Engineer: The binder covers a surface of prolines, aromatic rings and arginines on an HTH iclR-type domain-containing protein from Paenirhodobacter enshiensis.

Target: MTDDPFKHPPYLVRECLRTSHKPLRAREIAEKTGLPLSRVTPILHNLKQTGSATAIKAKDTFWVHDTPARKL

Starting 81-residue minibinder: EEEEEEDEDEDELEEALDEESNKKLKEQQAEELQTLKKWYKRWKSSGNKELKKKLLELIEAHVEVYGLPEAKKLYAAVKKE

Folding the sequences together gives this model.
Amino acid sequence: MTDDPFKHPPYLVRECLRTSHKPLRAREIAEKTGLPLSRVTPILHNLKQTGSATAIKAKDTFWVHDTPARKL
Amino acid sequence: EEEEEEDEDEDELEEALDEESNKKLKEQQAEELQTLKKWYKRWKSSGNKELKKKLLELIEAHVEVYGLPEAKKLYAAVKKE
């Protein structure tokens, strides 16, 4: 059950952002993935650090996935 | 520490300086890498092409989140086979 690769938290968060047609708040990502917010937030900041996500800071903070998937 | 409501204010300062939280995140990162290695061995044993595609997607996501050199090498190994 923890062996299901598509229930892997890094994958869930990245795919939620990647497939979204609009920027998402971290709370929205937690709701969509079923992960606690305390698990989602560090993943988002890690994605930002690696250049795979951007935080858009307006009245709220929204997250978007960055397209340069060739960072490998 | 803070902490009002962790979900409402995550956008400003979720950089938890709490050492226990950072240690837990590192353990989770290591466990997640071990999961990738487990699936790598499964793919090597079977040669299943569908498993290869799934594995590449998982490793890619892991690299995007953590940027670990070990995971990048694993990705390259799977891709070259």

Analyst: All structures and binding changes here are computed predictions, with no laboratory measurement. Each design mutates the incumbent, the best binder so far, and its mutations carry forward only if it takes over. Residues are the binder's unless marked as the target's.

Engineer: Is Asp11→Asn/Glu12→Val/Glu15→Arg likely to gain or lose affinity? In this loop, Asp11 hydrogen-bonds to target Thr61, Glu15 grazes target His45, and Glu12 has no lasting contact.

Analyst: Likely neither, so the incumbent stays. None of the replacements engages the target, and Val63 leaves target Leu72. The lost hydrogen bond appears dispensable.

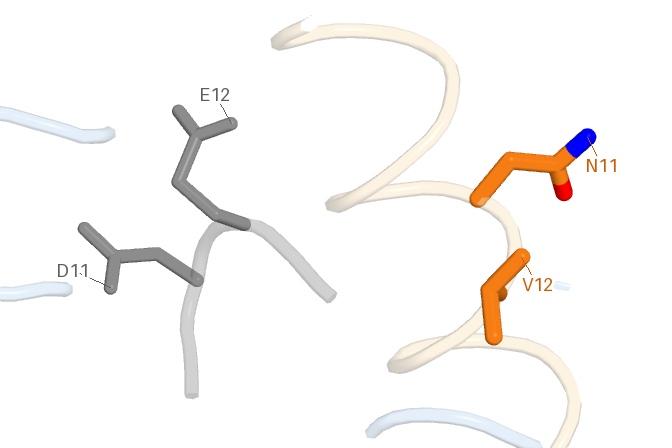
Asp11→Asn/Glu12→Val, with old side chains in gray overlaid on new ones in orange; target residues, blue elsewhere, are too distant to draw. These views use one predicted model apiece and draw its polar contacts as dashes; the discussion ignores those that don't recur across predictions.

Engineer: How does Glu8→Phe/Glu64→Ile/Val65→Tyr affect the favourability of binding? Glu8 salt-bridges target Arg27. In helix 3, Glu64 salt-bridges target Arg14 and contacts target Thr50, Ser52 and His65, while Val65 sits against target Pro10, Ile43 and Leu47.

Analyst: Predicted favourability falls sharply, and the binder cannot be placed reliably. Lost salt bridges or a tyrosine crowding valine's hydrophobic site could be responsible.

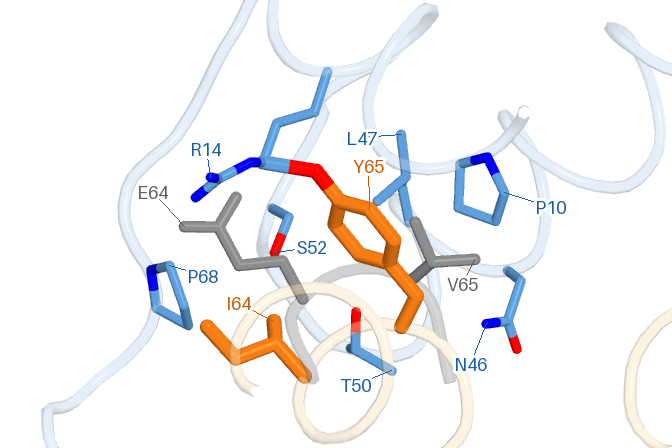
Glu64→Ile/Val65→Tyr with target Pro10, Arg14 and Leu47.

Engineer: Would you expect Glu14→Leu/Leu25→Lys/Tyr66→Asp to loosen the hold? Glu14 has no stable partner, Leu25 in helix 2 rests on target Pro42, and loop residue Tyr66 on target Pro10.

Analyst: Yes, the modelled hold loosens. The binder shifts, Lys25 hydrogen-bonds to target Asn46, and Asp66 only brushes target Thr50. Charged groups probably substitute poorly for nonpolar packing against proline rings.

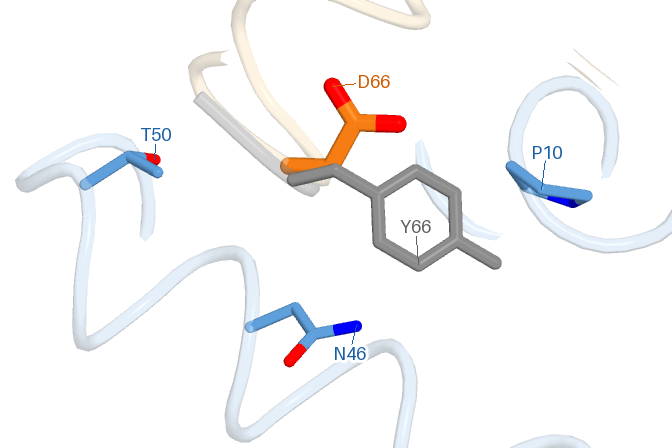
Tyr66→Asp with target Pro10, Asn46 and Thr50.

Engineer: Categorise Glu14→Ser/Leu58→Phe/Tyr66→Val. Leu58, in helix 3, lies against target Pro5 and Tyr11, near where Tyr66 meets target Pro10.

Analyst: Strongly affinity-reducing, by prediction. No dependable bound arrangement emerges, so contacts cannot say which mutation is responsible.

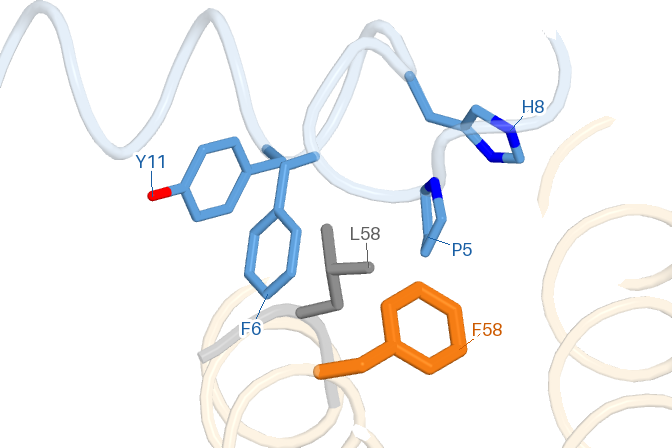
Leu58→Phe with target Pro5, Phe6, His8 and Tyr11.

Engineer: Is Glu8→Asp/Leu58→Phe/His62→Gln a stronger binder? It alters the partners of target Arg27, Pro5 and Tyr11, plus His62, which skims target His8.

Analyst: No, it is predicted to bind about as well. Asp8 and Gln62 disengage, Phe58 meets target Pro5 and Phe6, and Leu17 and Gln28 gain packing. Phenylalanine seems tolerable, which casts suspicion on losing Tyr66 in the previous design.

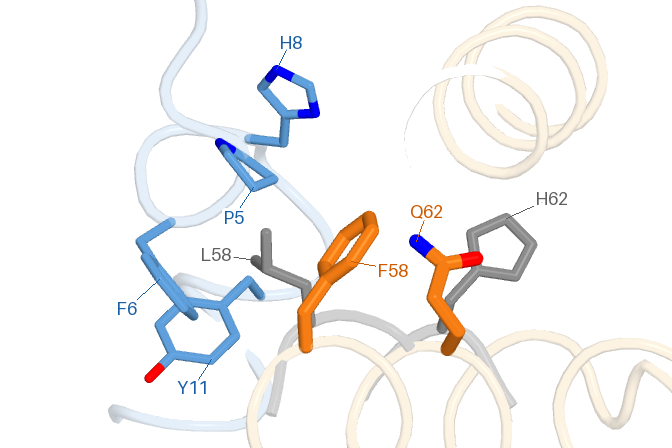
Leu58→Phe/His62→Gln with target Pro5, Phe6 and His8.

Engineer: What does Asp11→Glu/Leu13→Pro/Gln28→Asn do to affinity? Asp11 bonds to target Thr61, Leu13 is unengaged, and Gln28 in helix 2 grazes target Arg39.

Analyst: It leaves predicted affinity about the same. Asn28 settles against target Arg39, while Glu11 and Pro13 merely brush target Thr61 and His45, respectively. The loop again seems to contribute little.

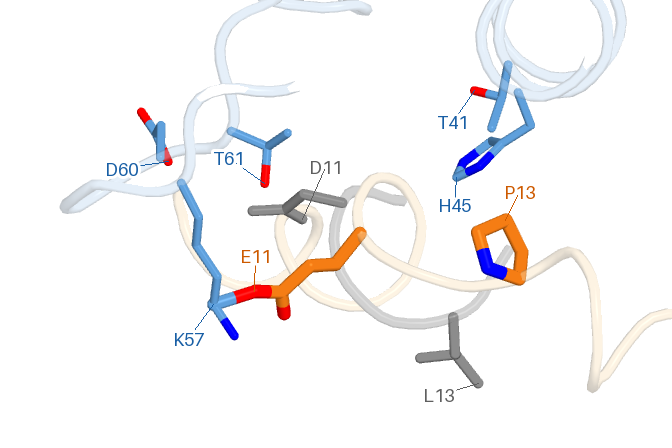
Asp11→Glu/Leu13→Pro with target His45 and Thr61.

Engineer: Assess Glu14→Asp/Glu15→Tyr/His62→Val. The old residues offer only glancing contacts, Glu15 with target His45 and His62 with target His8.

Analyst: Affinity is expected to hold. Asp14 hydrogen-bonds to target His45, while Tyr15 and Val62 find no partner. Gln28 gains target Pro10 and Leu58 loses target Tyr11, so small effects may cancel.

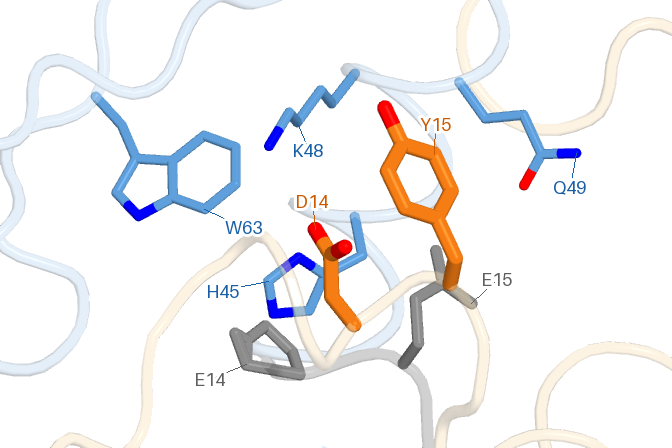
Glu14→Asp/Glu15→Tyr, old binder overlaid, with target His45, Lys48 and Gln49.

Engineer: How does binding favourability respond to Glu15→Ala/Trp39→His/Lys54→Leu? Glu15 skims target His45, Trp39 in helix 2 covers target Pro5, and Lys54 in helix 3 leans on target Phe6.

Analyst: It is essentially unaffected in the model. Ala15 is unengaged, His39 keeps target Pro5, and Leu54 touches target Pro5 and Phe6. Preserved packing probably explains the tolerance.

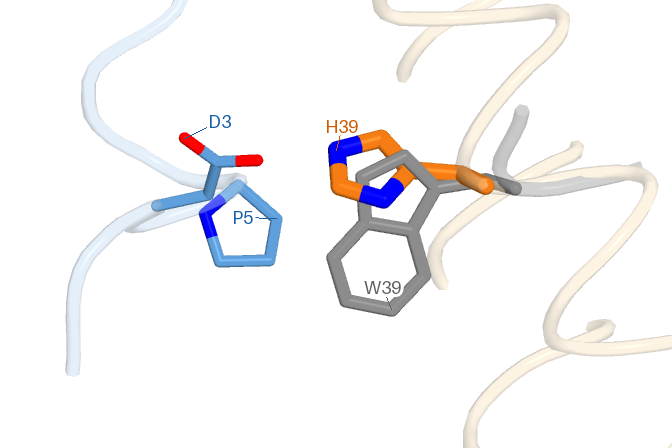
Trp39→His with target Asp3 and Pro5.

Engineer: Would Glu12→Ser/Glu14→Asp/Glu64→Val loosen the hold? Of these, only Glu64 is engaged, with target Arg14, Thr50, Ser52 and His65.

Analyst: Yes, the predicted hold loosens. Val64 still touches target Arg14 and keeps the backbone hydrogen bond to target Thr50, but loses the salt bridge and the bond to target His65. The binder shifts, and Ala61 leaves that arginine. The missing carboxylate is the likely cause.

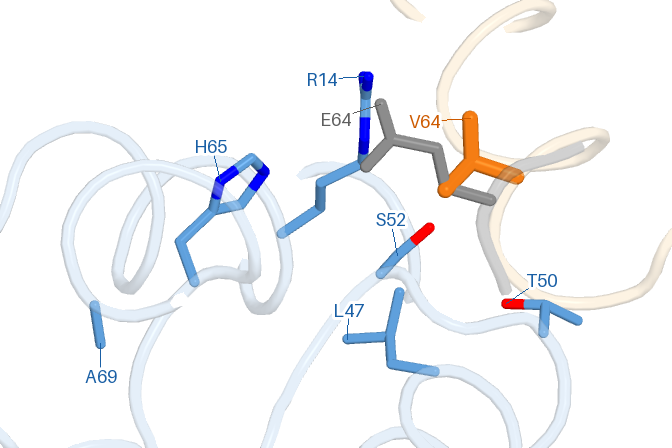
Glu64→Val with target Arg14, Thr50 and His65.

Engineer: Categorise Glu8→Asn/Leu25→Gln/Glu64→Pro, which replaces partners of target Arg27, Pro42 and Arg14, respectively.

Analyst: Severely affinity-reducing, as computed, with no trustworthy placement. Proline removes the charge and may distort helix 3, though the other mutations could contribute.

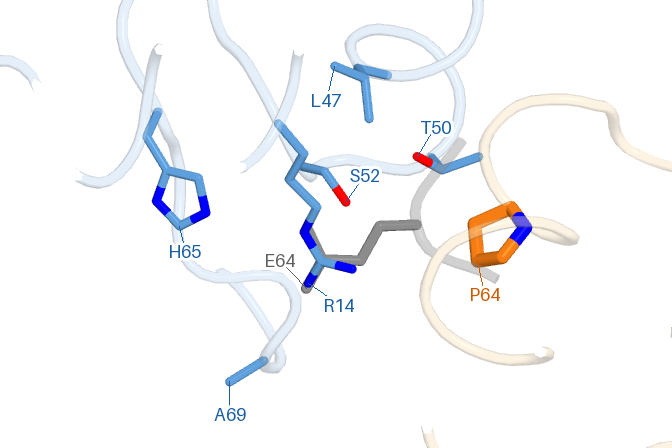
Glu64→Pro with target Arg14, Thr50 and His65.

Engineer: Is Lys24→Ala/Glu32→Asp/Leu58→Val a stronger binder? In helix 2, Lys24 is unengaged, while Glu32 salt-bridges target Arg39 and contacts target His8 and Pro10. Leu58 touches target Pro5 and Tyr11.

Analyst: Yes, it is predicted to be far stronger and becomes the incumbent. Asp32 keeps the bridge and packing but drops a backbone hydrogen bond to target His8. Val58 nestles among target Pro5, Phe6, His8 and Tyr11. The binder shifts, and Trp39, Lys54 and Glu57 gain target Asp4, Pro5 and Phe6, respectively. Shorter side chains may let the helices seat closer, but no single mutation can be credited.

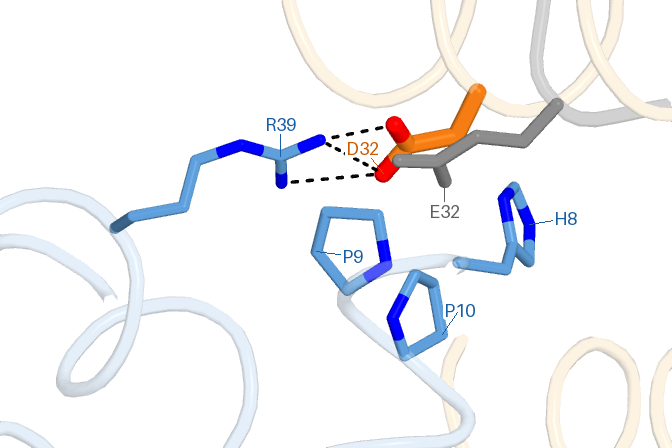
Glu32→Asp with target His8, Pro10 and Arg39.

Engineer: What does Glu4→Leu/Leu17→Pro/Gln28→Asn do to affinity? Glu4 and Leu17 lack stable contacts, and Gln28 now hydrogen-bonds to target Arg39.

Analyst: Modelled affinity stays about level. Asn28 lies against the arginine without the hydrogen bond, suggesting that bond matters little. Leu4 and Pro17 stay unengaged.

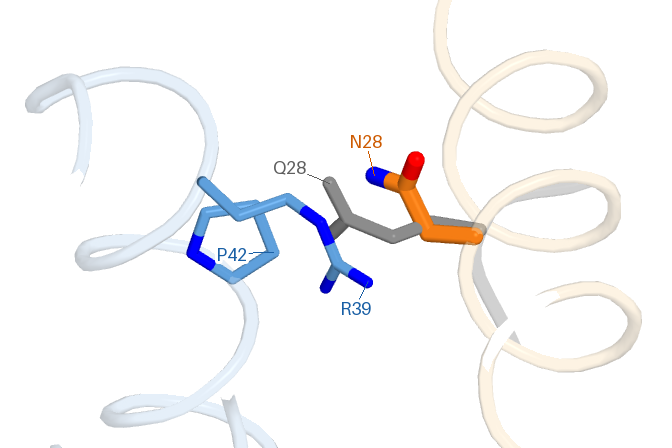
Gln28→Asn with target Arg39 and Pro42.

Engineer: Is Glu6→Ala/Asp9→Asn/Val58→Ala likely to gain or lose affinity? The helix 1 acids have no target partners, whereas Val58 contacts target Pro5, Phe6, His8 and Tyr11.

Analyst: Neither, by prediction. Ala58 retains only target Pro5, but Leu36 reaches target His8 and Lys54 salt-bridges target Asp4, perhaps compensating.

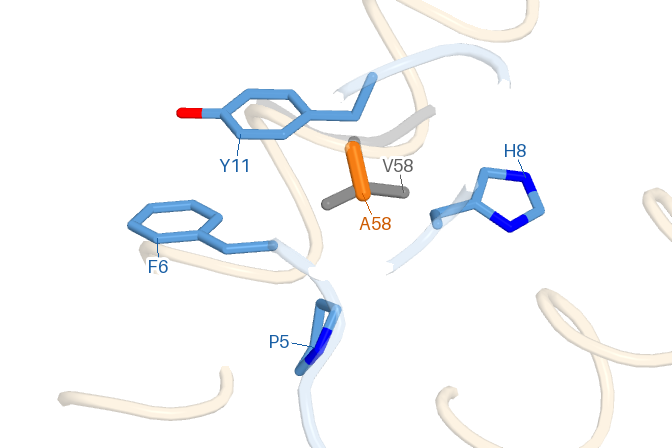
Val58→Ala with target Pro5, Phe6, His8 and Tyr11.

Engineer: How does Gln28→Asn/Val58→Asn/Glu60→Asp affect binding favourability? Gln28 bonds to target Arg39, Val58 occupies that ring-lined patch, and Glu60 salt-bridges target Arg14.

Analyst: It drops steeply in the prediction. Asn28 and Asp60 keep their arginines, and Asn58 touches target Pro5, His8 and Tyr11. However, the binder shifts, and Lys54, Glu57 and His62 lose interactions around the patch. Burying a polar amide there is plausibly costly, although Asp60 may share the blame.

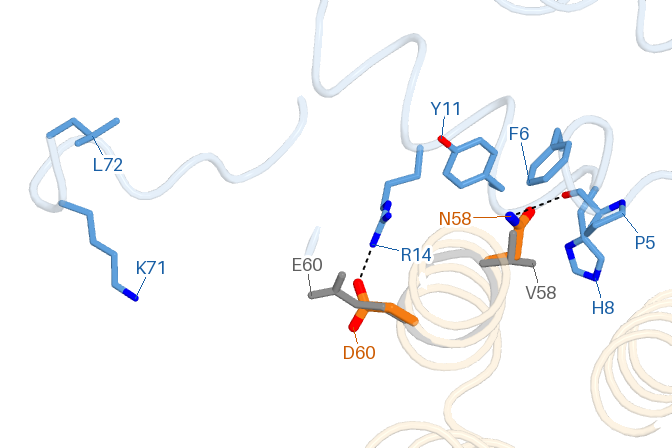
Val58→Asn/Glu60→Asp with target Pro5, Tyr11 and Arg14.

Engineer: Would Asp9→Thr/Arg42→Ser/Val58→His loosen the hold? Only Val58, in the same patch, touches the target consistently.

Analyst: Yes, the computed hold loosens greatly. His58 hydrogen-bonds to target Asp4 and touches target Pro5 and Phe6, but the binder moves, Thr35 leaves target His8, and Lys54 loses its packing. Since bulky phenylalanine is tolerated in an earlier background, polarity seems a likelier problem than size alone.

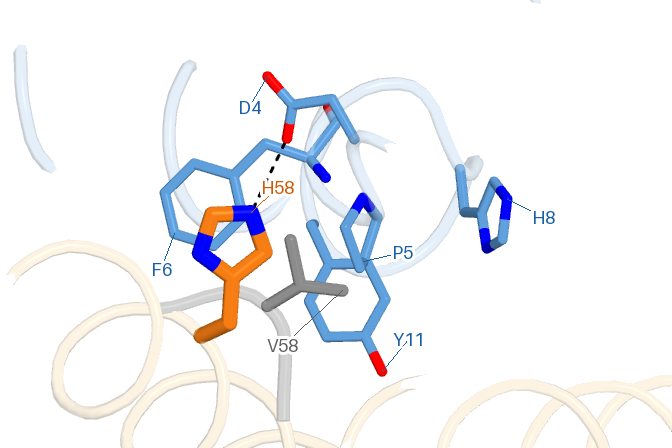
Val58→His with target Asp4, Pro5 and Phe6.

Engineer: Categorise Glu2→Leu/Glu3→His/Glu5→Leu. These helix 1 glutamates make no lasting target contact.

Analyst: Affinity-enhancing, by prediction, and it becomes the incumbent. The replacements are equally unengaged, so contacts do not explain the gain.

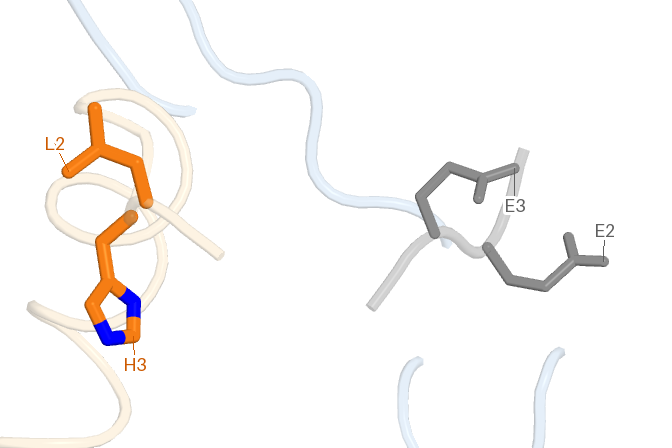
Glu2→Leu/Glu3→His, old binder overlaid, with no target residue near enough to draw.

Engineer: Is Glu4→Leu/Glu64→Asp/Gly67→Pro a stronger binder? Glu4 is unengaged, Glu64 contacts target Arg14, Thr50, Ser52 and His65, and loop residue Gly67 grazes target Thr50.

Analyst: Yes, it is predicted stronger and takes over. Asp64 keeps the salt bridge and backbone hydrogen bond while releasing target Ser52 and His65. Pro67 rests on target Thr50, and Leu4 finds no partner. As the binder shifts, Leu36 and His62 press against target His8, while Glu60 loses its bridge and Tyr66 leaves target Asn46. Retained charge and a stiffer loop may help, but their effects are not separated.

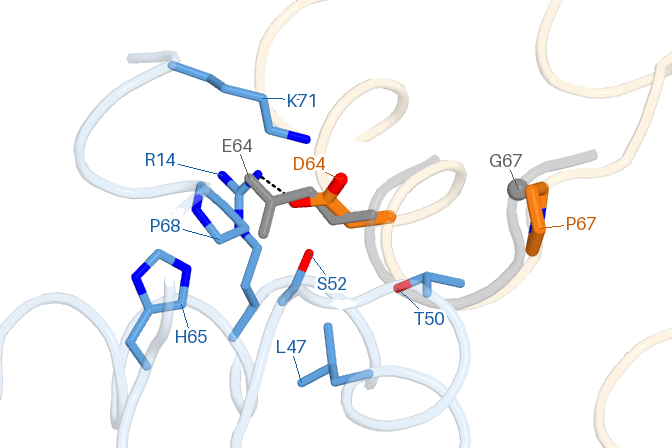
Glu64→Asp/Gly67→Pro with target Arg14, Thr50 and Ser52.

Engineer: Which design is best overall?

Analyst: That one, with a confidently modelled interface and far better predicted binding than the start. It carries Glu2→Leu/Glu3→His/Glu4→Leu/Glu5→Leu/Lys24→Ala/Glu32→Asp/Leu58→Val/Glu64→Asp/Gly67→Pro.

Final sequence: ELHLLEDEDEDELEEALDEESNKALKEQQAEDLQTLKKWYKRWKSSGNKELKKKLLEVIEAHVDVYPLPEAKKLYAAVKKE

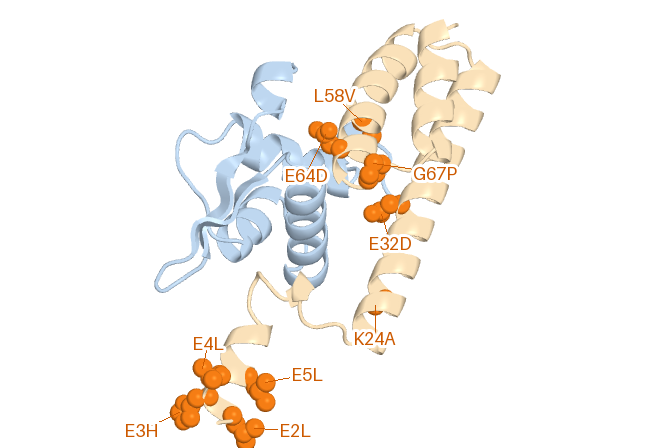
The final complex, target pale blue and binder pale orange, with side chains that differ from the start as orange spheres.

Engineer: What does this target want from a binder?

Analyst: The predictions favor an interface carried by helices 2 and 3. Position 58 suits a nonpolar side chain, valine in the best design, against target Pro5, Phe6, His8 and Tyr11. Acids at 32 and 64 pair with target Arg39 and Arg14, and aspartate is long enough for both. Leu25 covers target Pro42, while Val65 and Tyr66 supply hydrophobic packing around target Pro10. Positions 39 and 54 and the loop from 11 to 15 appear more forgiving.

The predictions disfavor designs with polar residues at 25 or 58, no acid at 64, a bulky ring at 65, or Tyr66 removed. Because the mutations come in groups, each of these preferences remains an inference.